Changes to a nanobody against a Halomonadaceae nitrate reductase, design by design

Target: nitrate reductase from Halomonadaceae (the sequence may be one domain of it).

Target sequence: MFHDPENRILAWLHADPVRCEALELAERLGLADWCLAAGFVRNLVWDRLHGYAHSTPLNDIDLVYFDPDDDSESRDRDLEGYLNSVSRLPWSVKNQARMHERNGDAPYRSTSDAMTYWVERETAVGVRLDGREACRWCLPSA

Starting nanobody, numbered sequentially along the chain: DVQLQESGGGLVQAGGSLRLSCAASGSFADSDDPGWWRQAPGKEREFVARIDSDGRTDLADSVKGRFTISIDSAENTLALQMNRLKPEDTAVYYCFALSHRLYWGQGTQVTVSS

This is the structural model for those sequences.
Amino acid sequence: MFHDPENRILAWLHADPVRCEALELAERLGLADWCLAAGFVRNLVWDRLHGYAHSTPLNDIDLVYFDPDDDSESRDRDLEGYLNSVSRLPWSVKNQARMHERNGDAPYRSTSDAMTYWVERETAVGVRLDGREACRWCLPSA
Amino acid sequence: DVQLQESGGGLVQAGGSLRLSCAASGSFADSDDPGWWRQAPGKEREFVARIDSDGRTDLADSVKGRFTISIDSAENTLALQMNRLKPEDTAVYYCFALSHRLYWGQGTQVTVSS
């Protein structure tokens, strides 16, 4: 039973085969502290609230994660190339452990911490798989 | 870290066959989705084939029906059987494996003469 907006959105995610495929592909990467964020959730909510018959196109699939032990840019580019080739979706992969200098921020401590710096509140929301069947929210840290 | 080593490349006449092999320092059975990419001179890298943990394969349209990808779990090797080779298959072929990041081999040259 859907008694709050978060459970309703998770139900919508589970009913969206494109997003389910994206979540499964991302989970298989095994990245530390990962989630699919930004337009991934926002565009789904927008489409469902407006009753669109066709999904708003995802301009990119934003995969964010946090791994300070291996924070090279080439790791991210390689993962993007792989994901683009196997899914035909426009992936963006960003290790938040390397992004603070480019963004003008203090070093981040986690993906959730990095999300506290995002300017657009509606994009500071993500989801990941927590086991094969359950989506779990990734939210800015409190 | 995973180290990958390709072998089996060479020069072959159009219509011929080659079998590429890739040996890994780690196990392909650890839920990696290993596969093959290729790069021809002056072109971008092109996906060729991958195999998932269930044994399902995905091949590029340009090689479907001609190439087969497989894993030999006993020898821990990835193979690419290439049949009915065409000059446009000429490229350096790279094995890849996914284990928290993408690992690449050094590549093996395949040259198909007309």

Every structure and every binding outcome below was computed; nothing was measured in a lab.

1. The binder with R to K at position 50, F to A at position 96, R to W at position 101 and L to V at position 102 was predicted to underperform the running best, here the starting design, by a wide margin. In that reference, R50 in CDR2 lay along the target's V86, with its positive charge near the target's R28. The other three sit in CDR3: F96 packed against the target's Y82, R101 paired its charge with D70 and rested on R75, and L102 packed against D78 and Y82. The model gave the variant no dependable placement, so its new contacts can't be read. Swapping aromatic F96 for a small A probably cost contact with Y82, but four changes came together and none can be blamed alone. The starting design stayed the reference.

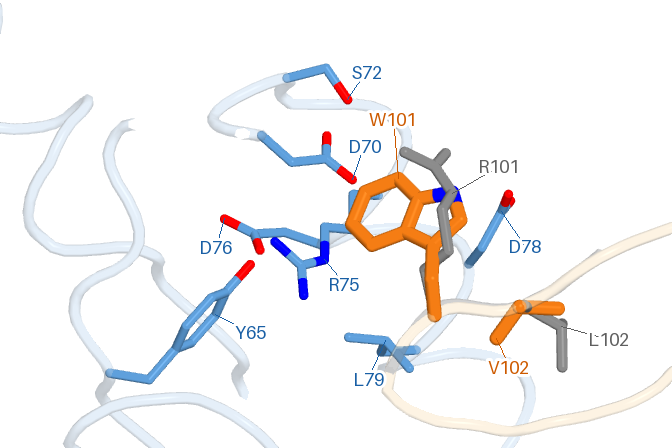
R to W at position 101 and L to V at position 102, with the variant laid onto the earlier design's pose: old side chains gray, new ones orange, and target residues including D70, R75 and D78 in blue. Throughout, dashed lines are the polar contacts of just the one model drawn; a bond that most other predictions lack is treated as absent in the text.

2. H to Y at position 100 on the binder: predicted binding down vs. the running best, by a plain margin. H100 is in CDR3, where its side chain hydrogen-bonded to the backbone of the target's G30 and packed on that residue, while its own backbone hydrogen-bonded to R75. With Y there, the model could not settle on how the binder sits. Y is larger than H, so it may not have fitted the same spot beside G30 in this pose. The starting design remained the reference.

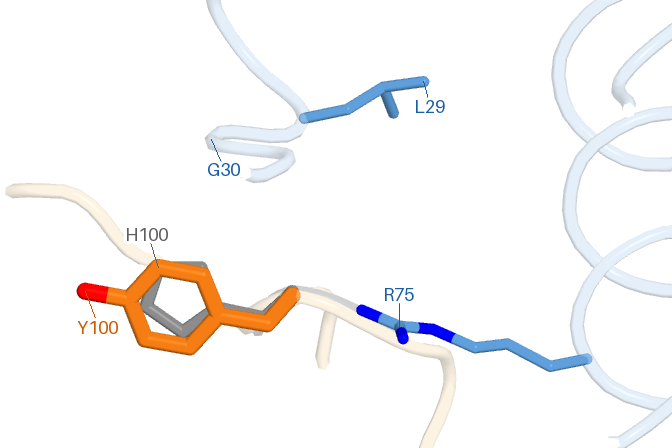
H to Y at position 100, shown with the target's L29, G30 and R75.

3. D to N at position 33 made predicted binding weaker, again plainly. D33 belongs to CDR1, and in the reference it formed a salt bridge with the target's R28. N is nearly the same size and still polar, but it carries no charge. The likely reason for the drop is that R28 lost its negative partner. The variant's own pose was too uncertain to show what N33 did instead. The change was dropped.

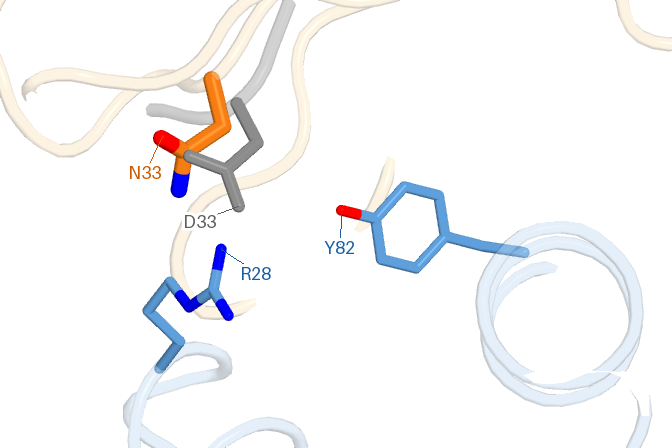
D to N at position 33, with the variant laid onto the earlier design's pose, near the target's R28 and Y82.

4. The binder with L to F at position 102 was predicted to fall far short of the running best. L102 in CDR3 packed against the target's D78 and Y82. F is also greasy, and an aromatic ring next to Y82 can look attractive on paper. However, F is bulkier and more rigid than L, and it may not have fitted the space L filled. No reliable pose came out for this variant, so that remains an inference. The reference kept its L.

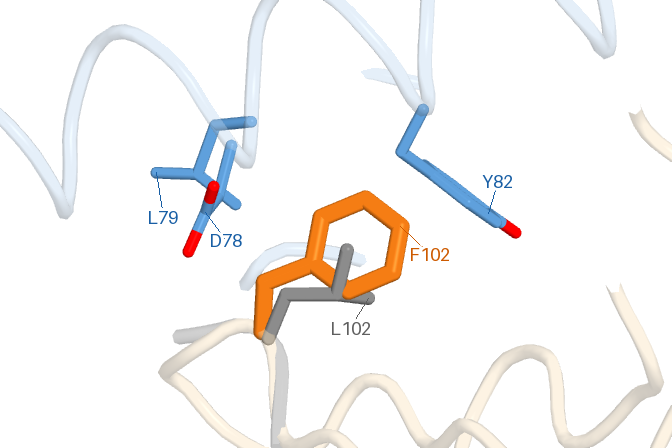
L to F at position 102, with the variant laid onto the earlier design's pose, near the target's D78, L79 and Y82.

5. D to N at position 33, L to S at position 98, H to N at position 100 and R to Y at position 101 on the binder: predicted binding flat vs. the running best. The contacts, though, were entirely different, because the model put the binder in another pose. In the reference, D33 paired with the target's R28, L98 packed on L29 and Y82, H100 held G30, and R101 paired with D70. In the new pose, N33 made only faint contact with R77 and E80, S98 hydrogen-bonded to K94, and N100 hydrogen-bonded to N103 and packed on W118. Y101 packed on A38, D62, W118 and T123 and hydrogen-bonded to E120. The new set seems to have roughly replaced the old one, but this says little about any single change at the original site. With no gain, the starting design stayed the reference.

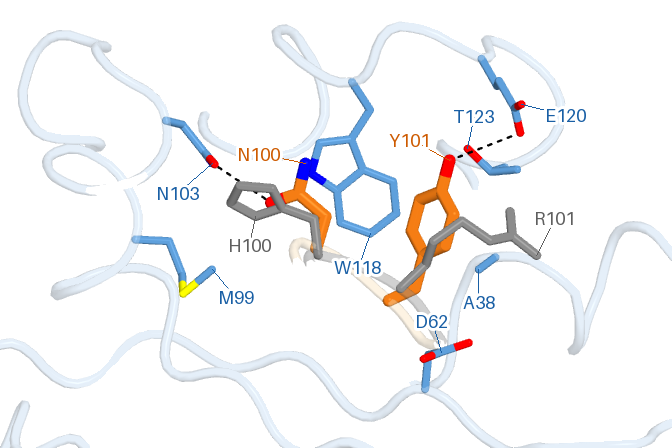
R to Y at position 101 and H to N at position 100, with the old binder laid onto the new pose, among target residues including D62, N103, W118 and E120.

6. D to I at position 33 made predicted binding weaker, by a plain margin. The reference had D33 in its salt bridge with the target's R28. I is greasy and uncharged, so it can't form that pair, and burying it beside a positive charge is a poor trade. That is the probable cause, and it fits the result for N at the same position. The model gave no trustworthy contacts for I33. D33 was kept.

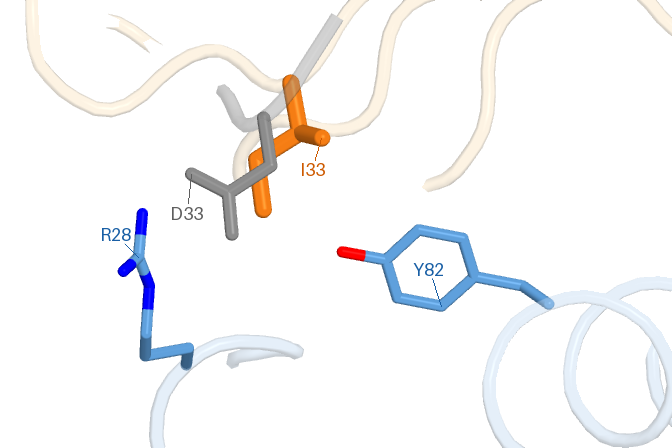
D to I at position 33, near the target's R28 and Y82.

7. The binder with R to W at position 50 was predicted to underperform the running best by a wide margin. R50 packed on the target's V86 while sitting near R28, a residue of the same charge. Removing that charge might sound helpful, yet the prediction went the other way. W is bulky and rigid where R is long and flexible, so it may not have fitted against V86. The variant's placement was too unsure to confirm this. R50 stayed in the reference.

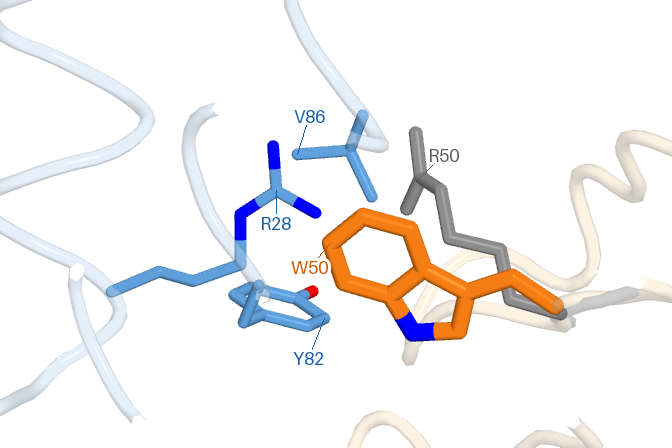
R to W at position 50, with the variant laid onto the earlier design's pose, near the target's R28, Y82 and V86.

8. R to G at position 50 on the binder: predicted binding down vs. the running best, plainly this time. G also takes away the positive charge near the target's R28, but it has no side chain to lay against V86. Losing that packing is the likely cost, and it apparently mattered more than any relief from the like charges. Again, the model offered no steady pose for the variant. The reference still carried R50.

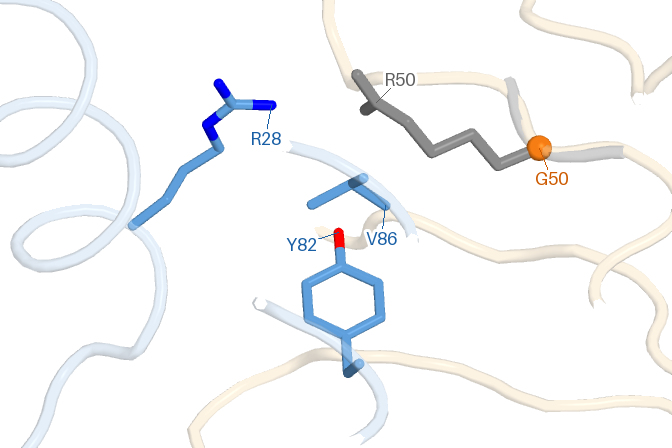
R to G at position 50, with the variant laid onto the earlier design's pose, near the target's R28, Y82 and V86.

9. D to W at position 33, H to Q at position 100, R to W at position 101 and L to I at position 102 made predicted binding far weaker. These replaced the D33 salt bridge with the target's R28, the H100 contacts with G30, the R101 salt bridge with D70, and the L102 packing on D78 and Y82. No dependable arrangement emerged for the new side chains. The loss of negative charge opposite R28 probably contributed, in line with N and I at position 33, but the four changes can't be separated. None was carried forward.

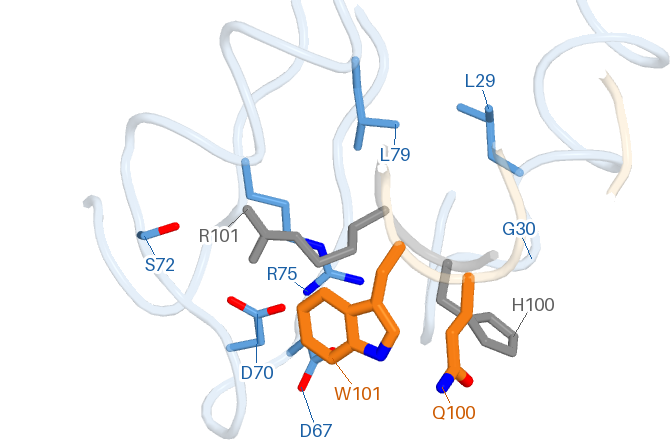
R to W at position 101 and H to Q at position 100, with the variant laid onto the earlier design's pose, near target residues including G30, D70 and R75.

10. The binder with H to S at position 100 was predicted to underperform the running best by a large margin. In the reference, the H100 side chain hydrogen-bonded to the backbone of the target's G30 and packed on it. S is polar and can hydrogen-bond too, but it is much smaller, so it may have been unable to fill the same space. The pose was too uncertain to check. H100 stayed.

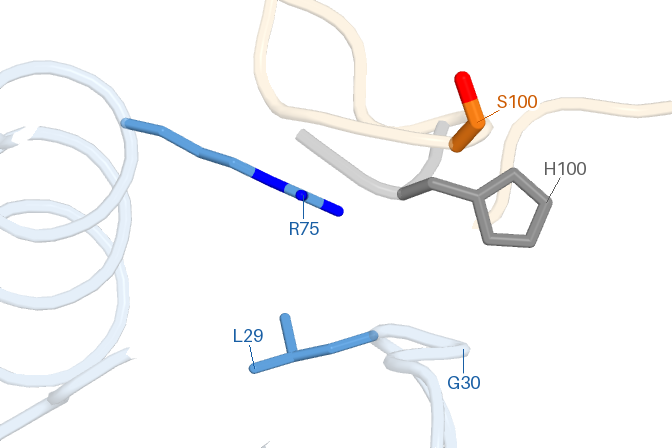
H to S at position 100, with the variant laid onto the earlier design's pose, near the target's L29, G30 and R75.

11. R to G at position 101 on the binder: predicted binding up vs. the running best, by a plain margin. This cost a salt bridge with the target's D70 and packing on R75. In return, the backbone of G101 hydrogen-bonded to the backbone of L29, and the whole binder shifted. D33 and W37 now packed on Y82, and the R50 side chain hydrogen-bonded to the backbone of S85 and was no longer crowded against R28. D33 lost its salt bridge with R28, and H100 lost its side-chain bond to G30. The small G perhaps let the loop sit closer, which would explain the shift. G101 was carried forward in the new reference.

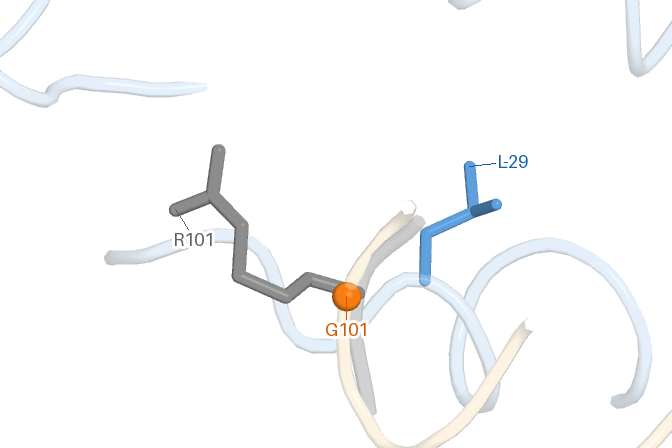
R to G at position 101, with the old binder laid onto the new pose, near the target's L29.

12. D to N at position 32, D to Q at position 33, G to K at position 101 and L to W at position 102 made predicted binding far weaker. In the shifted reference, D32 in CDR1 held the salt bridge with the target's R28, while D33 hydrogen-bonded to Y82 and packed on it. G101 made its backbone bond with L29, and L102 packed on L29, L79 and Y82. The variant had no pose worth reading. N and Q removed both negative charges near R28, a likely part of the loss, though the changes at 101 and 102 may have hurt as well. The reference was unchanged.

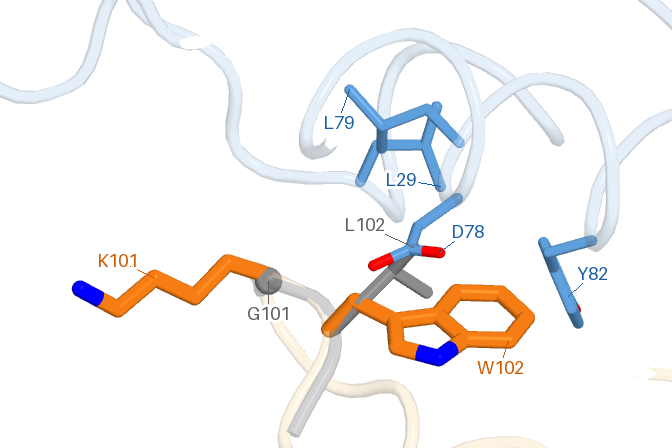
L to W at position 102 and G to K at position 101, with the variant laid onto the earlier design's pose, near the target's L29, D78, L79 and Y82.

13. The binder with H to G at position 100 was predicted to outbind the running best by a plain margin. After the earlier shift, H100 was touching the target only through a backbone-to-backbone hydrogen bond with R28. G100 lost that bond and made only slight contact with L29 and G30. Elsewhere, framework residue W104 began packing on D78, while L102 let go of L29. These contacts don't clearly account for the gain. At least the H side chain had no target contact left to lose, unlike in the starting pose. G100 joined G101 in the reference.

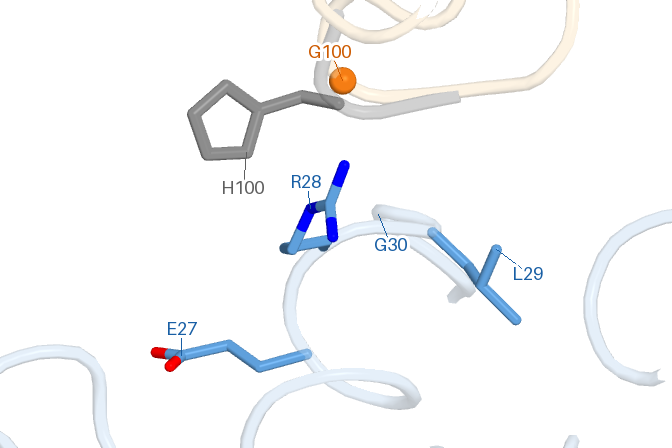
H to G at position 100, near the target's E27, R28, L29 and G30.

14. S to M at position 31, P to T at position 34, S to A at position 99 and G to Y at position 100 on the binder: predicted binding up vs. the running best, plainly. Positions 31 and 34 in CDR1 and 99 in CDR3 had no steady contact with the target before or after. Y100 packed on the target's G30, where G100 had made only slight contact, and the backbone of G101 now bonded to the backbone of R28. R50 lost its hydrogen bonds to S85 and its packing there. The larger, aromatic Y probably added useful surface at G30, but the other three changes came along and can't be ruled out. All four were carried forward.

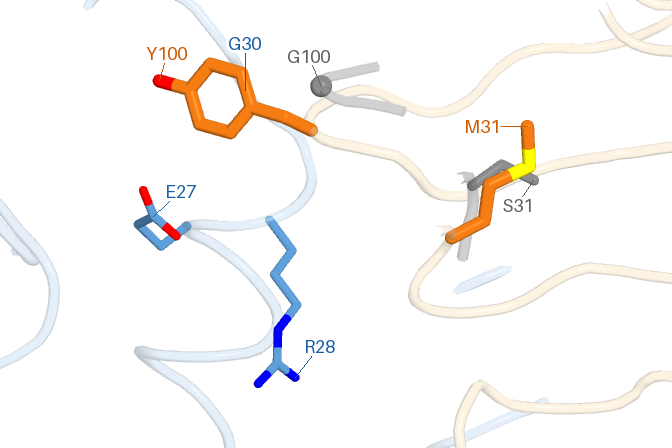
G to Y at position 100 and S to M at position 31, near the target's E27, R28 and G30.

15. D to E at position 32, F to M at position 96, G to E at position 101 and L to E at position 102 made predicted binding far weaker. In the reference, D32 packed on the target's R28, F96 on Y82, and L102 on L79 and Y82, while G101 bonded to R28 through its backbone. The model could not place the variant with any confidence. Putting a charged E where greasy L102 had packed on L79 is a likely problem, but the share of each change is unknown. The reference stayed as it was.

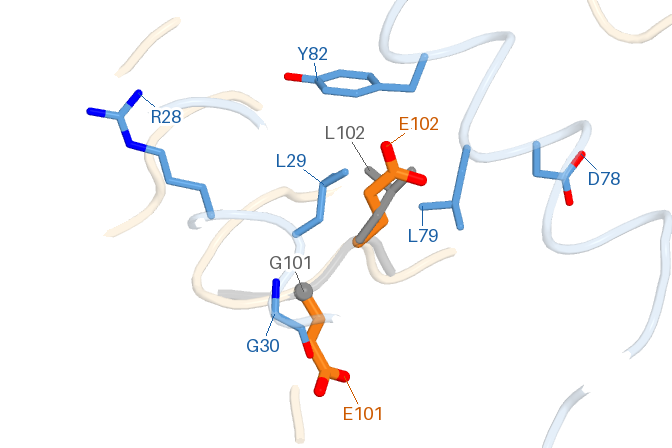
L to E at position 102 and G to E at position 101, with the variant laid onto the earlier design's pose, near target residues including R28, L79 and Y82.

16. The binder with D to T at position 33 was predicted to underperform the running best by a large margin. D33 had hydrogen-bonded to the target's Y82 and packed on it; T33 only grazed that residue. R50 regained hydrogen bonds to S85, both to its backbone and its side chain, yet this did not make up the difference. T is uncharged and evidently a weaker partner here, which matches the earlier losses with N and I. D33 was retained.

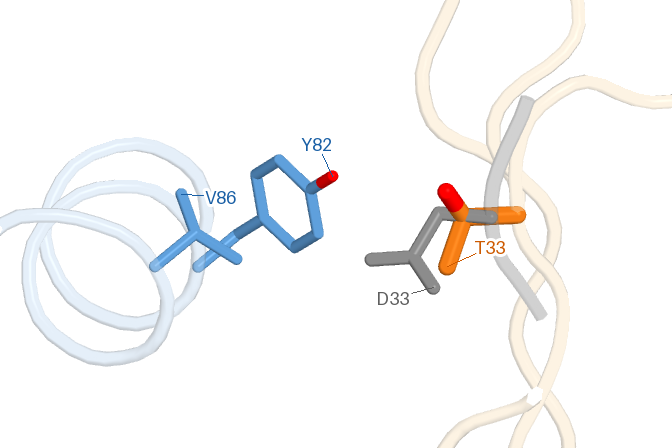
D to T at position 33, near the target's Y82 and V86.

17. D to T at position 32 on the binder: predicted binding down vs. the running best, by a plain margin. T32 still packed on the target's R28, as D32 had, so contact alone doesn't explain the drop. Y100 moved its packing from G30 to R28. The probable reason is charge: D is negative and suits positive R28, while T is neutral. The change was not kept.

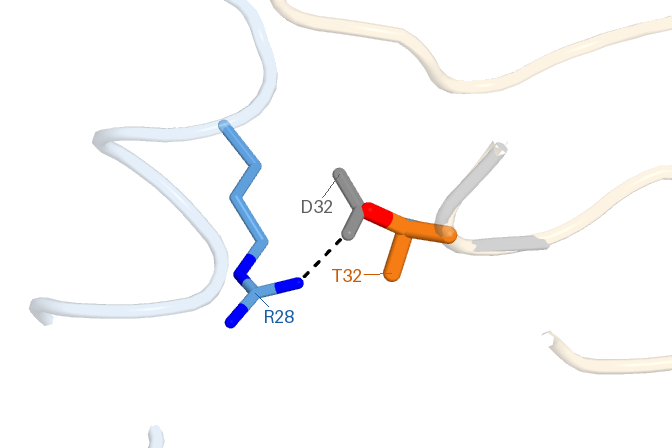
D to T at position 32, near the target's R28.

The overall best was design 14, which carries M31, T34, A99, Y100 and G101. It was predicted to bind far more strongly than the start, with moderate confidence in its interface.

Final sequence: DVQLQESGGGLVQAGGSLRLSCAASGSFADMDDTGWWRQAPGKEREFVARIDSDGRTDLADSVKGRFTISIDSAENTLALQMNRLKPEDTAVYYCFALAYGLYWGQGTQVTVSS

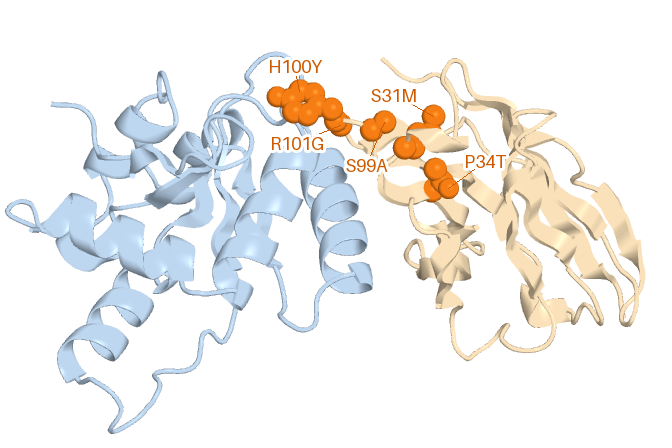
The whole final complex, with the target in pale blue, the binder in pale orange, and the side chains that differ from the start as orange spheres.

What this target wants, as far as the predictions favor anything, is negative charge from CDR1 and a snug, mostly greasy CDR3. Keep D at 32 and 33, near the target's R28 and Y82: every neutral replacement tested alone there lowered predicted binding. Keep L at 102, against L79 and Y82; F alone did badly, and V, I, W and E all appeared in groups that failed. F96 and L98 also pack on Y82, but they were changed only in groups, so the case for them rests mainly on their contacts.

At 50, R packing on V86 was favored over G or W, despite the nearby R28. At 101, G was favored, and larger side chains never improved a group. Position 100 depends on its surroundings: H beat Y and S in the starting pose, but once 101 was G, first G and then Y (in a group) went with gains. The framework residues W37 and F47 on S85, and R45 and W104 on D78, were never varied and look worth leaving alone. Avoid neutral side chains opposite R28, and avoid bulk or charge at 102.